Minibinder variants against carbon monoxide dehydrogenase

The target is carbon monoxide dehydrogenase from Candidatus Marsarchaeota group 1.

Target sequence: MEITGSYTVSQDISTVISLSSDMTKIAPCLKGVTQVEKLTPENLIGRIKVSVGIVKGTFDLNATVKKLSEDSIELMLILKGTLGTAEGIIVVKASNLQGKTQLTWKGDVELKGLAANIGKSLVEQVSNSLVEEIYKCLFR

Starting binder: GPSSPHRYKYRLRLPADRAARLAFLARLLRLANSKDPETKKAIAGFTVEVDEDTDEIEVEHDELSEAFEEFIRILRRLMQ

Structure prediction before any mutation:
Amino acid sequence: MEITGSYTVSQDISTVISLSSDMTKIAPCLKGVTQVEKLTPENLIGRIKVSVGIVKGTFDLNATVKKLSEDSIELMLILKGTLGTAEGIIVVKASNLQGKTQLTWKGDVELKGLAANIGKSLVEQVSNSLVEEIYKCLFR
Amino acid sequence: GPSSPHRYKYRLRLPADRAARLAFLARLLRLANSKDPETKKAIAGFTVEVDEDTDEIEVEHDELSEAFEEFIRILRRLMQ
């Protein structure tokens, strides 16, 4: 399923891309990470607690980030647990908007197992919250 | 600090049988994903954490009330 969202920060594009293409900077800002098994600039392996509405579950996490261009990054997440599997690829693009940086993203999320019954609206809400919290944490 | 104790917690065991466990978790996710306005209102303010390491769920809310007790009864019925 496709998800989209946006967020605005005051830092310039180069700063935004530099920090958000480094997993060592993103990982402390991934809300809910409870254990870190591996952390490099490109990859995080660990465990994460994720809330879907009122339900919070723990998943095995494999997250990857890479810089696509001077104004875009790709975030890939694979979450696996008893509640199901979620696989997401999210491309975040940065552009100048009236002296600030506007972040817009488009993601493709695939759900398997019990999670496949979660509606698009809730998946979009959870996905957008995750991306927004990363940038809010990086630039507060 | 004691600021955490204003959240009331209650623990329930997940069904031991795997098929029953998956059926319960499916019903729980359907409840959490409900579009029904009355259901959304009734579950607002609750958190249900699924802990597979201890085979439990933990229910949290700001108040220990009749709504809390009714929610626990609903969860037990979903486990049947």
């Amino acid at each position: 399923m496709e998800i989209t969202g946006s967020y605005t920060v005051s830092q310039d594009i180069s700063t935004v891309i530099s920090l958000s293409s480094d997993m060592t900077k993103i990982a402390p800002c991934l809300k809910g990470v409870t254990q870190v098994e591996k952390l490099t600039p490109e990859n995080l392996i660990g465990r994460i607690k994720v809330s879907v509405g009122i339900v919070k579950g723990t998943f095995d996490l494999n997250a990857t980030v890479k810089k696509l261009s001077e104004d875009s990054i790709e975030l890939m997440l694979i979450l696996k647990g008893t509640l199901g599997t979620a696989e997401g690829i999210i491309v975040v693009k940065a552009s100048n908007l009236q002296g600030k940086t506007q972040l817009t993203w488009k993601g493709d999320v695939e759900l398997k197992g019990l999670a496949a019954n979660i509606g698009k609206s809730l998946v979009e809400q959870v996905s957008n919250s995750l991306v927004e919290e990363i940038y809010k944490c990086l630039f507060r | 600090g004691p600021s955490s104790p204003h959240r009331y917690k209650y623990r329930l065991r997940l069904p031991a049988d795997r098929a029953a466990r998956l059926a319960f978790l499916a019903r729980l996710l359907r409840l959490a994903n409900s579009k029904d306005p009355e259901t959304k209102k009734a579950i607002a303010g609750f958190t249900v954490e699924v802990d597979e390491d201890t085979d439990e769920i933990e229910v949290e809310h700001d108040e220990l009330s009749e709504a809390f007790e009714e929610f626990i009864r609903i969860l037990r019925r979903l486990m049947q």

All structures and outcomes here are computed predictions, and experiments might show something different.

1. Swapping binder leucine 22 to aspartate and phenylalanine 46 to alanine is predicted to be beneficial, making this variant the current lead. In helix 1, Asp22 rests against target Leu114, which the leucine only grazed, while position 46 in strand 2 stays marginal to target Ile54. Binder Leu25 and Leu29 leave target Leu83, but Leu29 gains target Asn117 and Ile118, and binder Arg30 hydrogen-bonds to that asparagine. The helix may sit better, though neither swap is isolated.

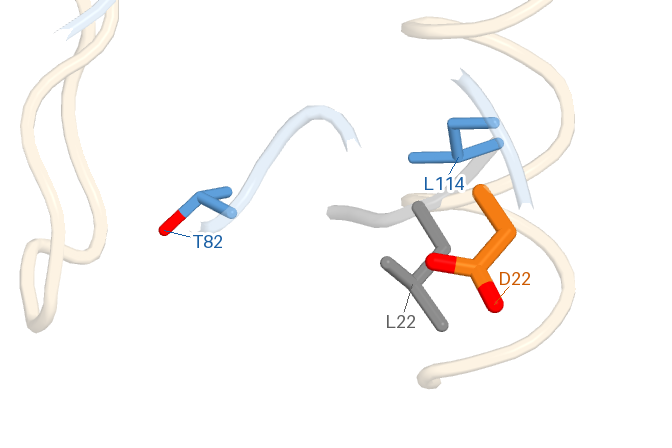
Leucine 22 to aspartate, with the old side chain gray, the new one orange, and target Thr82 and Leu114 blue. Each close-up shows one of several predicted models, with close polar atoms joined by dashes; the discussion ignores those that don't recur across predictions.

2. Serine 4 to glutamate with arginine 7 to lysine is predicted to be neutral, so the current lead stays. Neither binder loop position holds a lasting target contact before or after.

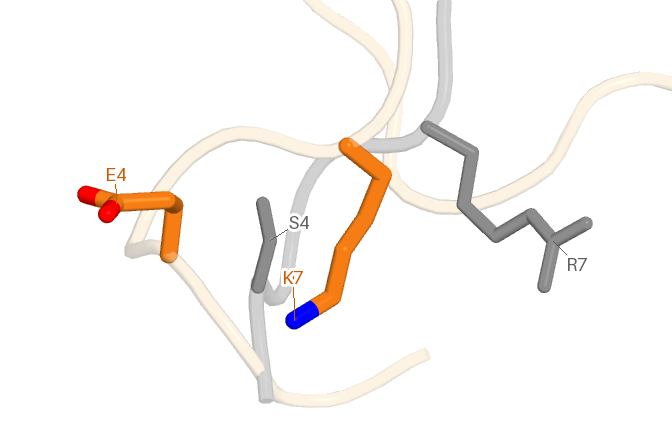
Serine 4 to glutamate and arginine 7 to lysine, with no target residue near enough to draw.

3. Glutamate 52 to leucine plus aspartate 53 to leucine scores far below the current lead. Binder Glu52 sat near the like-charged target Asp60, whereas Leu52 lies against target Thr82; binder position 53 stays disengaged. Placing two hydrophobic side chains on this loop may cost more than relieving the repulsion gains.

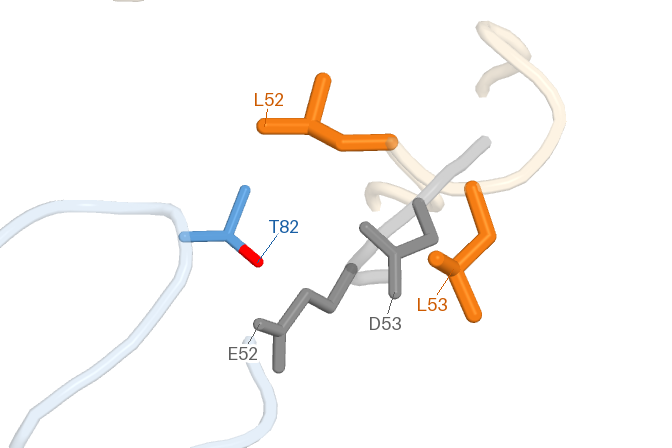
Glutamate 52 and aspartate 53 to leucine near target Thr82, with the old binder overlaid on the new pose.

4. Leucine 29 to isoleucine and glutamate 52 to isoleucine are together predicted to be strongly deleterious. Binder Ile52 meets target Asp60 and Gly81, but binder Ile29 loses target Val55 and Ile118. Binder Arg30 also loses its hydrogen bond, and binder Asn33 leaves target Leu122. Branching close to the backbone may unsettle helix 1.

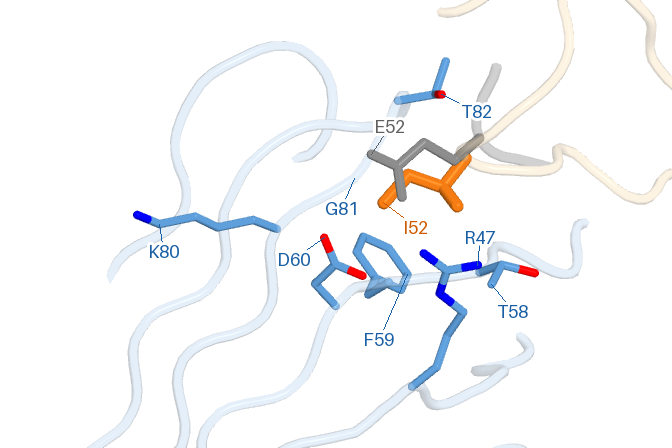
Glutamate 52 to isoleucine among target residues including Arg47, Asp60, Gly81 and Thr82.

5. With aspartate 22 to lysine and leucine 29 to methionine, the variant scores far below the current lead. Both binder positions let go of target Leu114. Target Asn117 loses its packing with binder position 29 and its hydrogen bond from binder Arg30, suggesting a loosened helix 1.

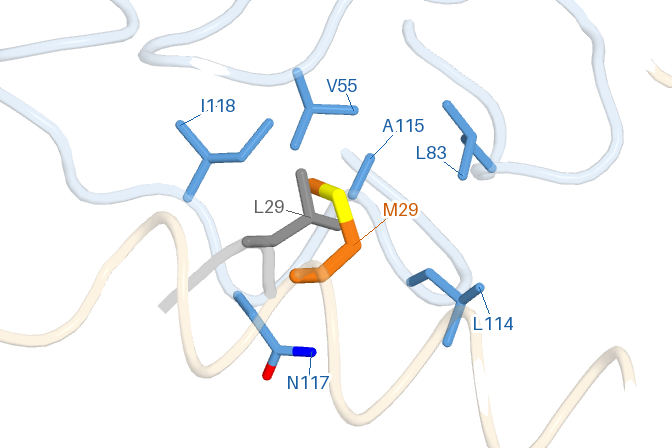
Leucine 29 to methionine among target residues including Val55, Leu114, Asn117 and Ile118.

6. Isoleucine 43 to phenylalanine with glutamate 52 to lysine is predicted to be strongly deleterious. The complex cannot be modelled reliably, so new contacts are unknown. Binder Ile43, in helix 2, lay against target Ile54, where a ring might crowd; binder Lys52 might be repelled by target Arg47.

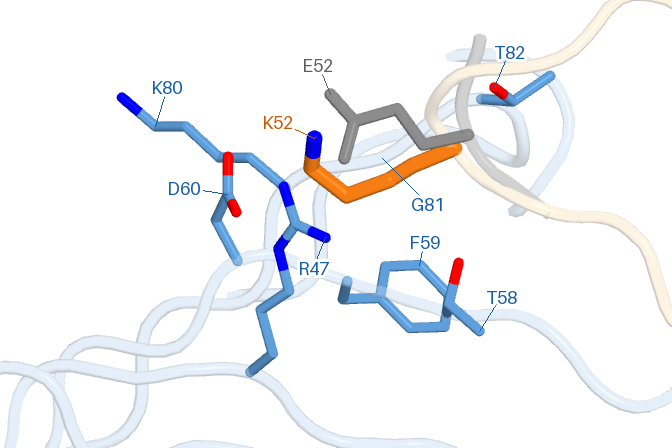
Glutamate 52 to lysine among target residues including Arg47, Asp60, Lys80 and Thr82.

7. The prediction for alanine 46 to asparagine plus phenylalanine 71 to leucine is neutral, and neither is kept. Binder Asn46 only skims target Ile54, as alanine did, and Leu71 in binder helix 3 gives up the ring's closer contact there. Binder Leu29 trades target Val55 for Leu83. The ring appears dispensable in this pairing.

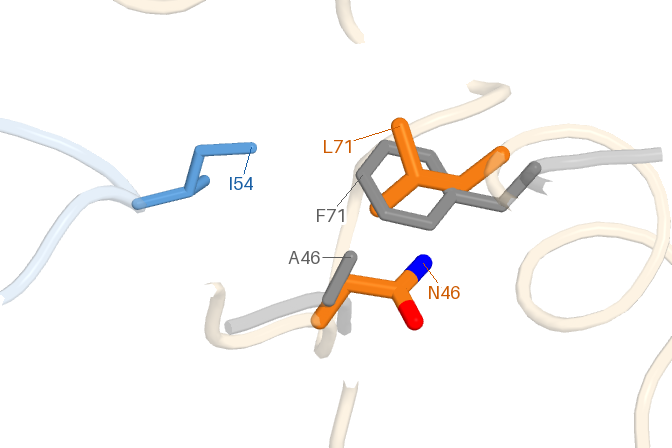
Phenylalanine 71 to leucine and alanine 46 to asparagine beside target Ile54.

8. Swapping isoleucine 43 to threonine and alanine 46 to aspartate scores below the current lead. Binder Thr43 still contacts target Ile54, and binder Asp46 grazes it, but polarity and charge probably suit that hydrophobic side chain poorly. Binder Asn33 also leaves target Leu122.

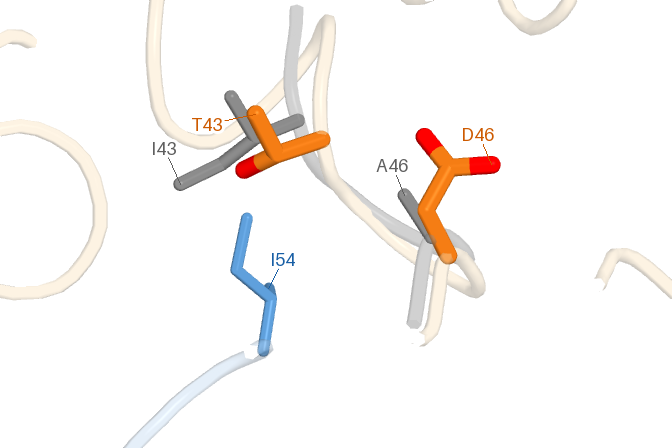
Isoleucine 43 to threonine and alanine 46 to aspartate beside target Ile54.

9. A strongly deleterious effect is predicted for leucine 28 to phenylalanine with arginine 30 to isoleucine. No dependable placement emerges. In binder helix 1, Leu28 covered target Val55 and Arg30 hydrogen-bonded to target Asn117. Isoleucine's side chain cannot make that bond, and phenylalanine may be too bulky.

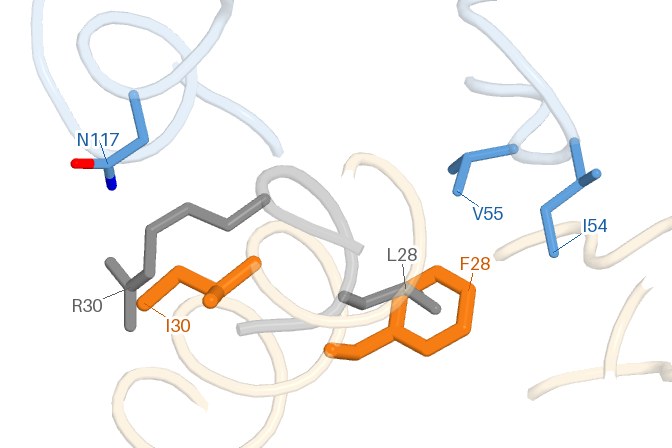
Leucine 28 to phenylalanine and arginine 30 to isoleucine, with target Ile54, Val55 and Asn117.

10. Asparagine 33 to glutamine with glutamate 58 to isoleucine scores above the current lead and replaces it. Binder Gln33 keeps contact with target Leu122, adds Ile118, and hydrogen-bonds to the target backbone at Asn117 and Gly119. Binder Leu25 regains target Leu83. Glutamine's extra methylene plausibly supplies useful reach, although binder Ile58 in strand 3, which like the glutamate has no stable target contact, could contribute indirectly.

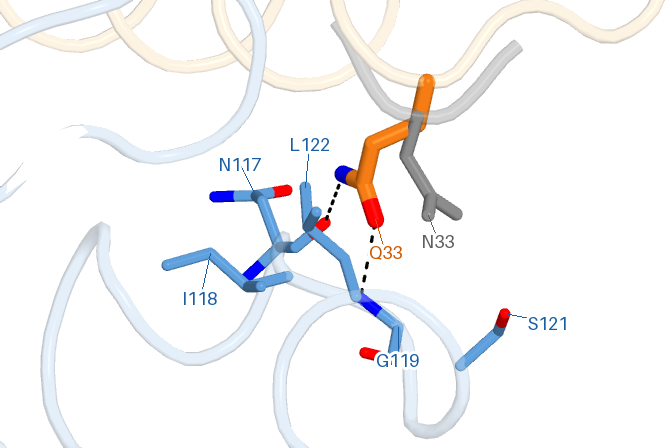
Asparagine 33 to glutamine, with target Asn117, Ile118, Gly119, Ser121 and Leu122.

11. Glutamine 33 to asparagine plus valine 50 to phenylalanine is predicted to be strongly deleterious. The binder's placement becomes uncertain. Its Val50 paired backbones with target Lys56 and contacted target Leu83. Earlier leads tolerated Asn33, so crowding by Phe50 may compound the loss of glutamine's reach.

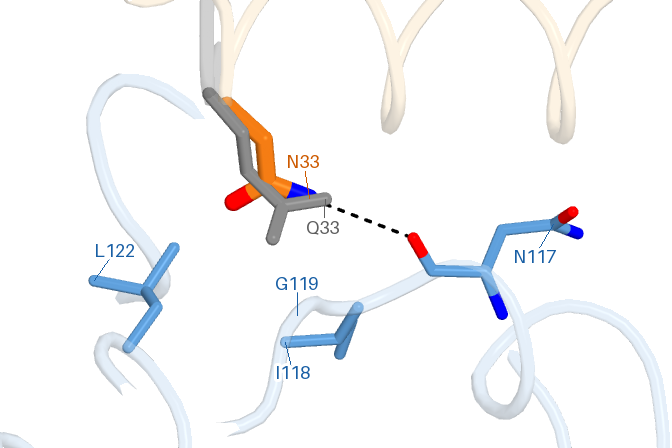
Glutamine 33 to asparagine, with target Asn117, Ile118, Gly119 and Leu122.

12. The variant carrying leucine 29 to alanine and alanine 32 to threonine scores far below the current lead. It yields no trustworthy complex. Alanine probably cannot span target Val55, Leu114, Asn117 and Ile118 as binder Leu29 did. Threonine also favors helices less than binder Ala32, which brushed target Val52, Ile54 and Val55.

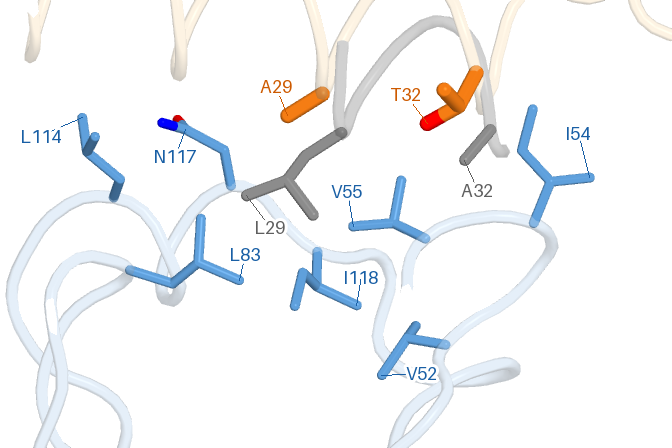
Leucine 29 to alanine and alanine 32 to threonine among target residues including Ile54, Val55, Leu114 and Ile118.

13. Alanine 26 to glycine with glutamine 33 to arginine is predicted to be strongly deleterious. Binder Arg33 keeps the bond to the target backbone at Asn117 but loses the one at Gly119. Binder Asp22 leaves target Leu114, and binder Leu29 leaves target Asn117 and Ile118. Glycine's flexibility may also weaken helix 1.

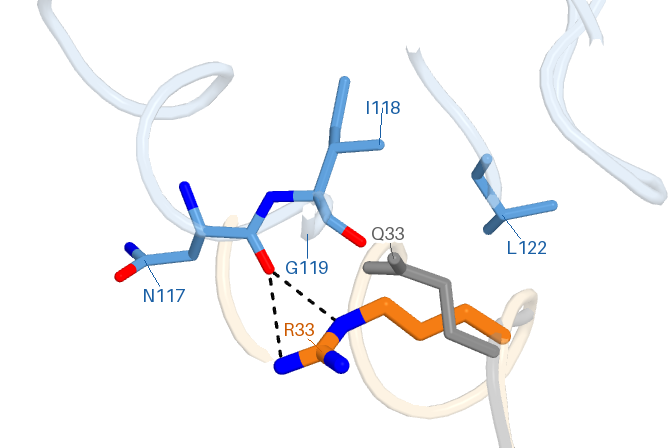
Glutamine 33 to arginine, with target Asn117, Ile118, Gly119 and Leu122.

14. Combining leucine 28 to tyrosine and glutamate 49 to lysine scores far below the current lead. The bound arrangement is too uncertain to read. Binder Glu49 formed a salt bridge with target Lys49, so reversing its charge probably creates repulsion, while tyrosine may overfill the space beside target Val55.

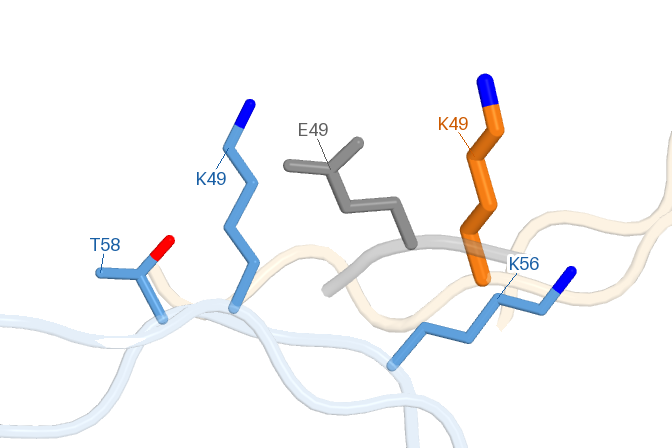
Binder glutamate 49 to lysine, with target Lys49, Lys56 and Thr58.

15. For leucine 25 to tyrosine with glutamate 49 to arginine, the prediction is strongly deleterious. Binder Tyr25 keeps target Leu114 but trades Leu83 for Thr82. Binder Arg49 lacks the salt bridge, and binder Val50 loses its backbone bond to target Lys56. Positive charge beside two target lysines may pry the strands apart.

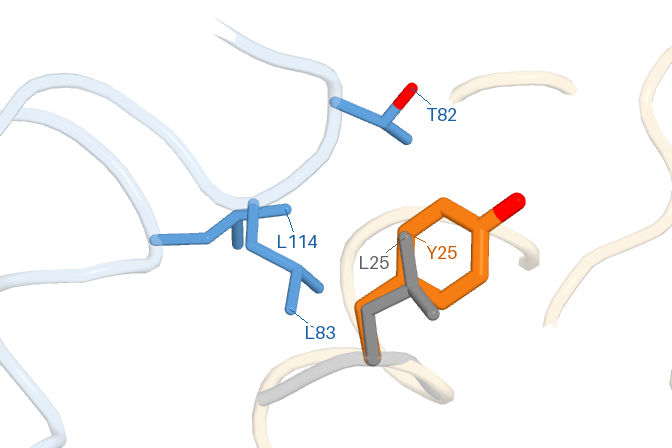
Leucine 25 to tyrosine, with target Thr82, Leu83 and Leu114.

16. Leucine 25 to isoleucine plus isoleucine 43 to methionine scores about level with the current lead, which stays. Binder Ile25 retains target Leu114 but loses Leu83, and binder Met43 still covers target Ile54. Keeping similar size and hydrophobicity probably explains the tolerance.

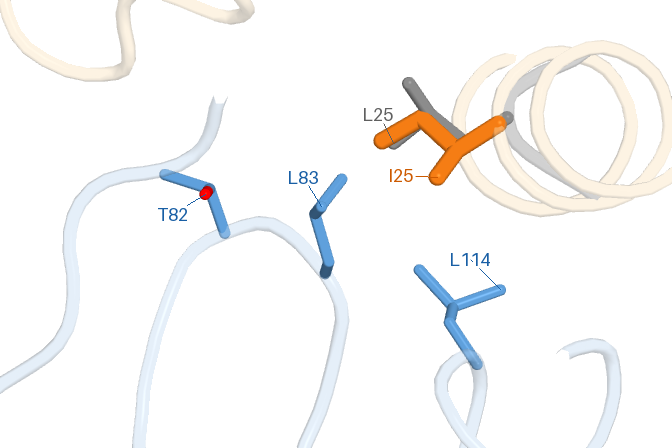
Leucine 25 to isoleucine, with target Thr82, Leu83 and Leu114.

17. Tyrosine 10 to lysine with aspartate 55 to asparagine is predicted to be beneficial, and both swaps are kept. These binder positions, in strands 1 and 3, have no persistent target contact before or after, so the contacts do not explain the gain.

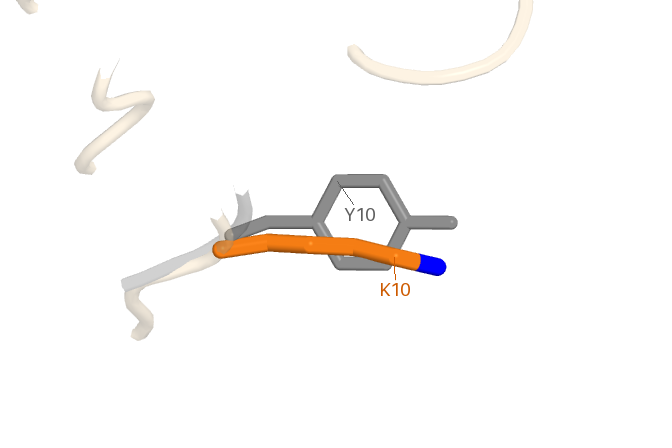
Tyrosine 10 to lysine, with no target residue near enough to draw.

Variant 17 is the best overall and scores far above the start, carrying the swaps of variants 1, 10 and 17.

Final binder: GPSSPHRYKKRLRLPADRAARDAFLARLLRLAQSKDPETKKAIAGATVEVDEDTNEIIVEHDELSEAFEEFIRILRRLMQ

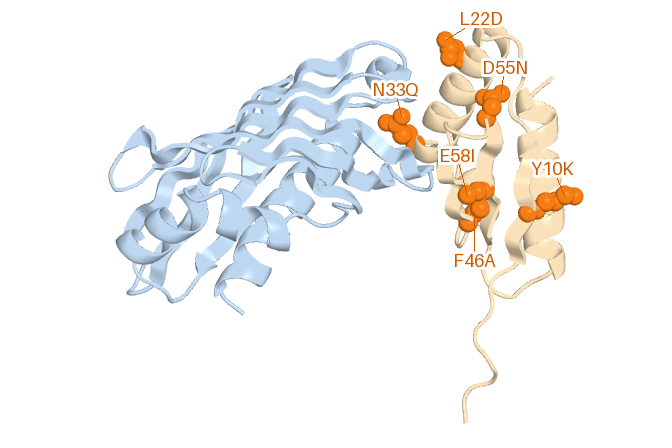
The final complex, with the target pale blue, the binder pale orange, and side chains that differ from the start as orange spheres.

The predictions favor a binder that combines a hydrophobic helix face with a paired strand, though side-chain preferences are inferred because swaps always come in pairs. On helix 1, they favor leucines at 25, 28 and 29 to cover target Val55, Leu83, Leu114 and Ile118, with isoleucine tolerated at 25. Binder Asp22 borders this patch, while its Arg30 and Gln33 supply hydrogen bonds around target Asn117 and Gly119. Target Ile54 suits nonpolar partners: isoleucine or methionine at binder position 43, and phenylalanine or leucine at 71.

On strand 2, the favored binder has Val48 and Val50 pairing with the target backbone at Ile54 and Lys56, and an acidic residue at 49 facing target Lys49. Binder Glu52 also appears worth keeping, as in the final model it forms a salt bridge with target Arg47 and a hydrogen bond with target Thr82. The predictions disfavor binders with aromatics at 25, 28, 43 or 50, positive charge at 33, 49 or 52, hydrophobic residues at 52, or isoleucine, methionine or alanine in place of Leu29.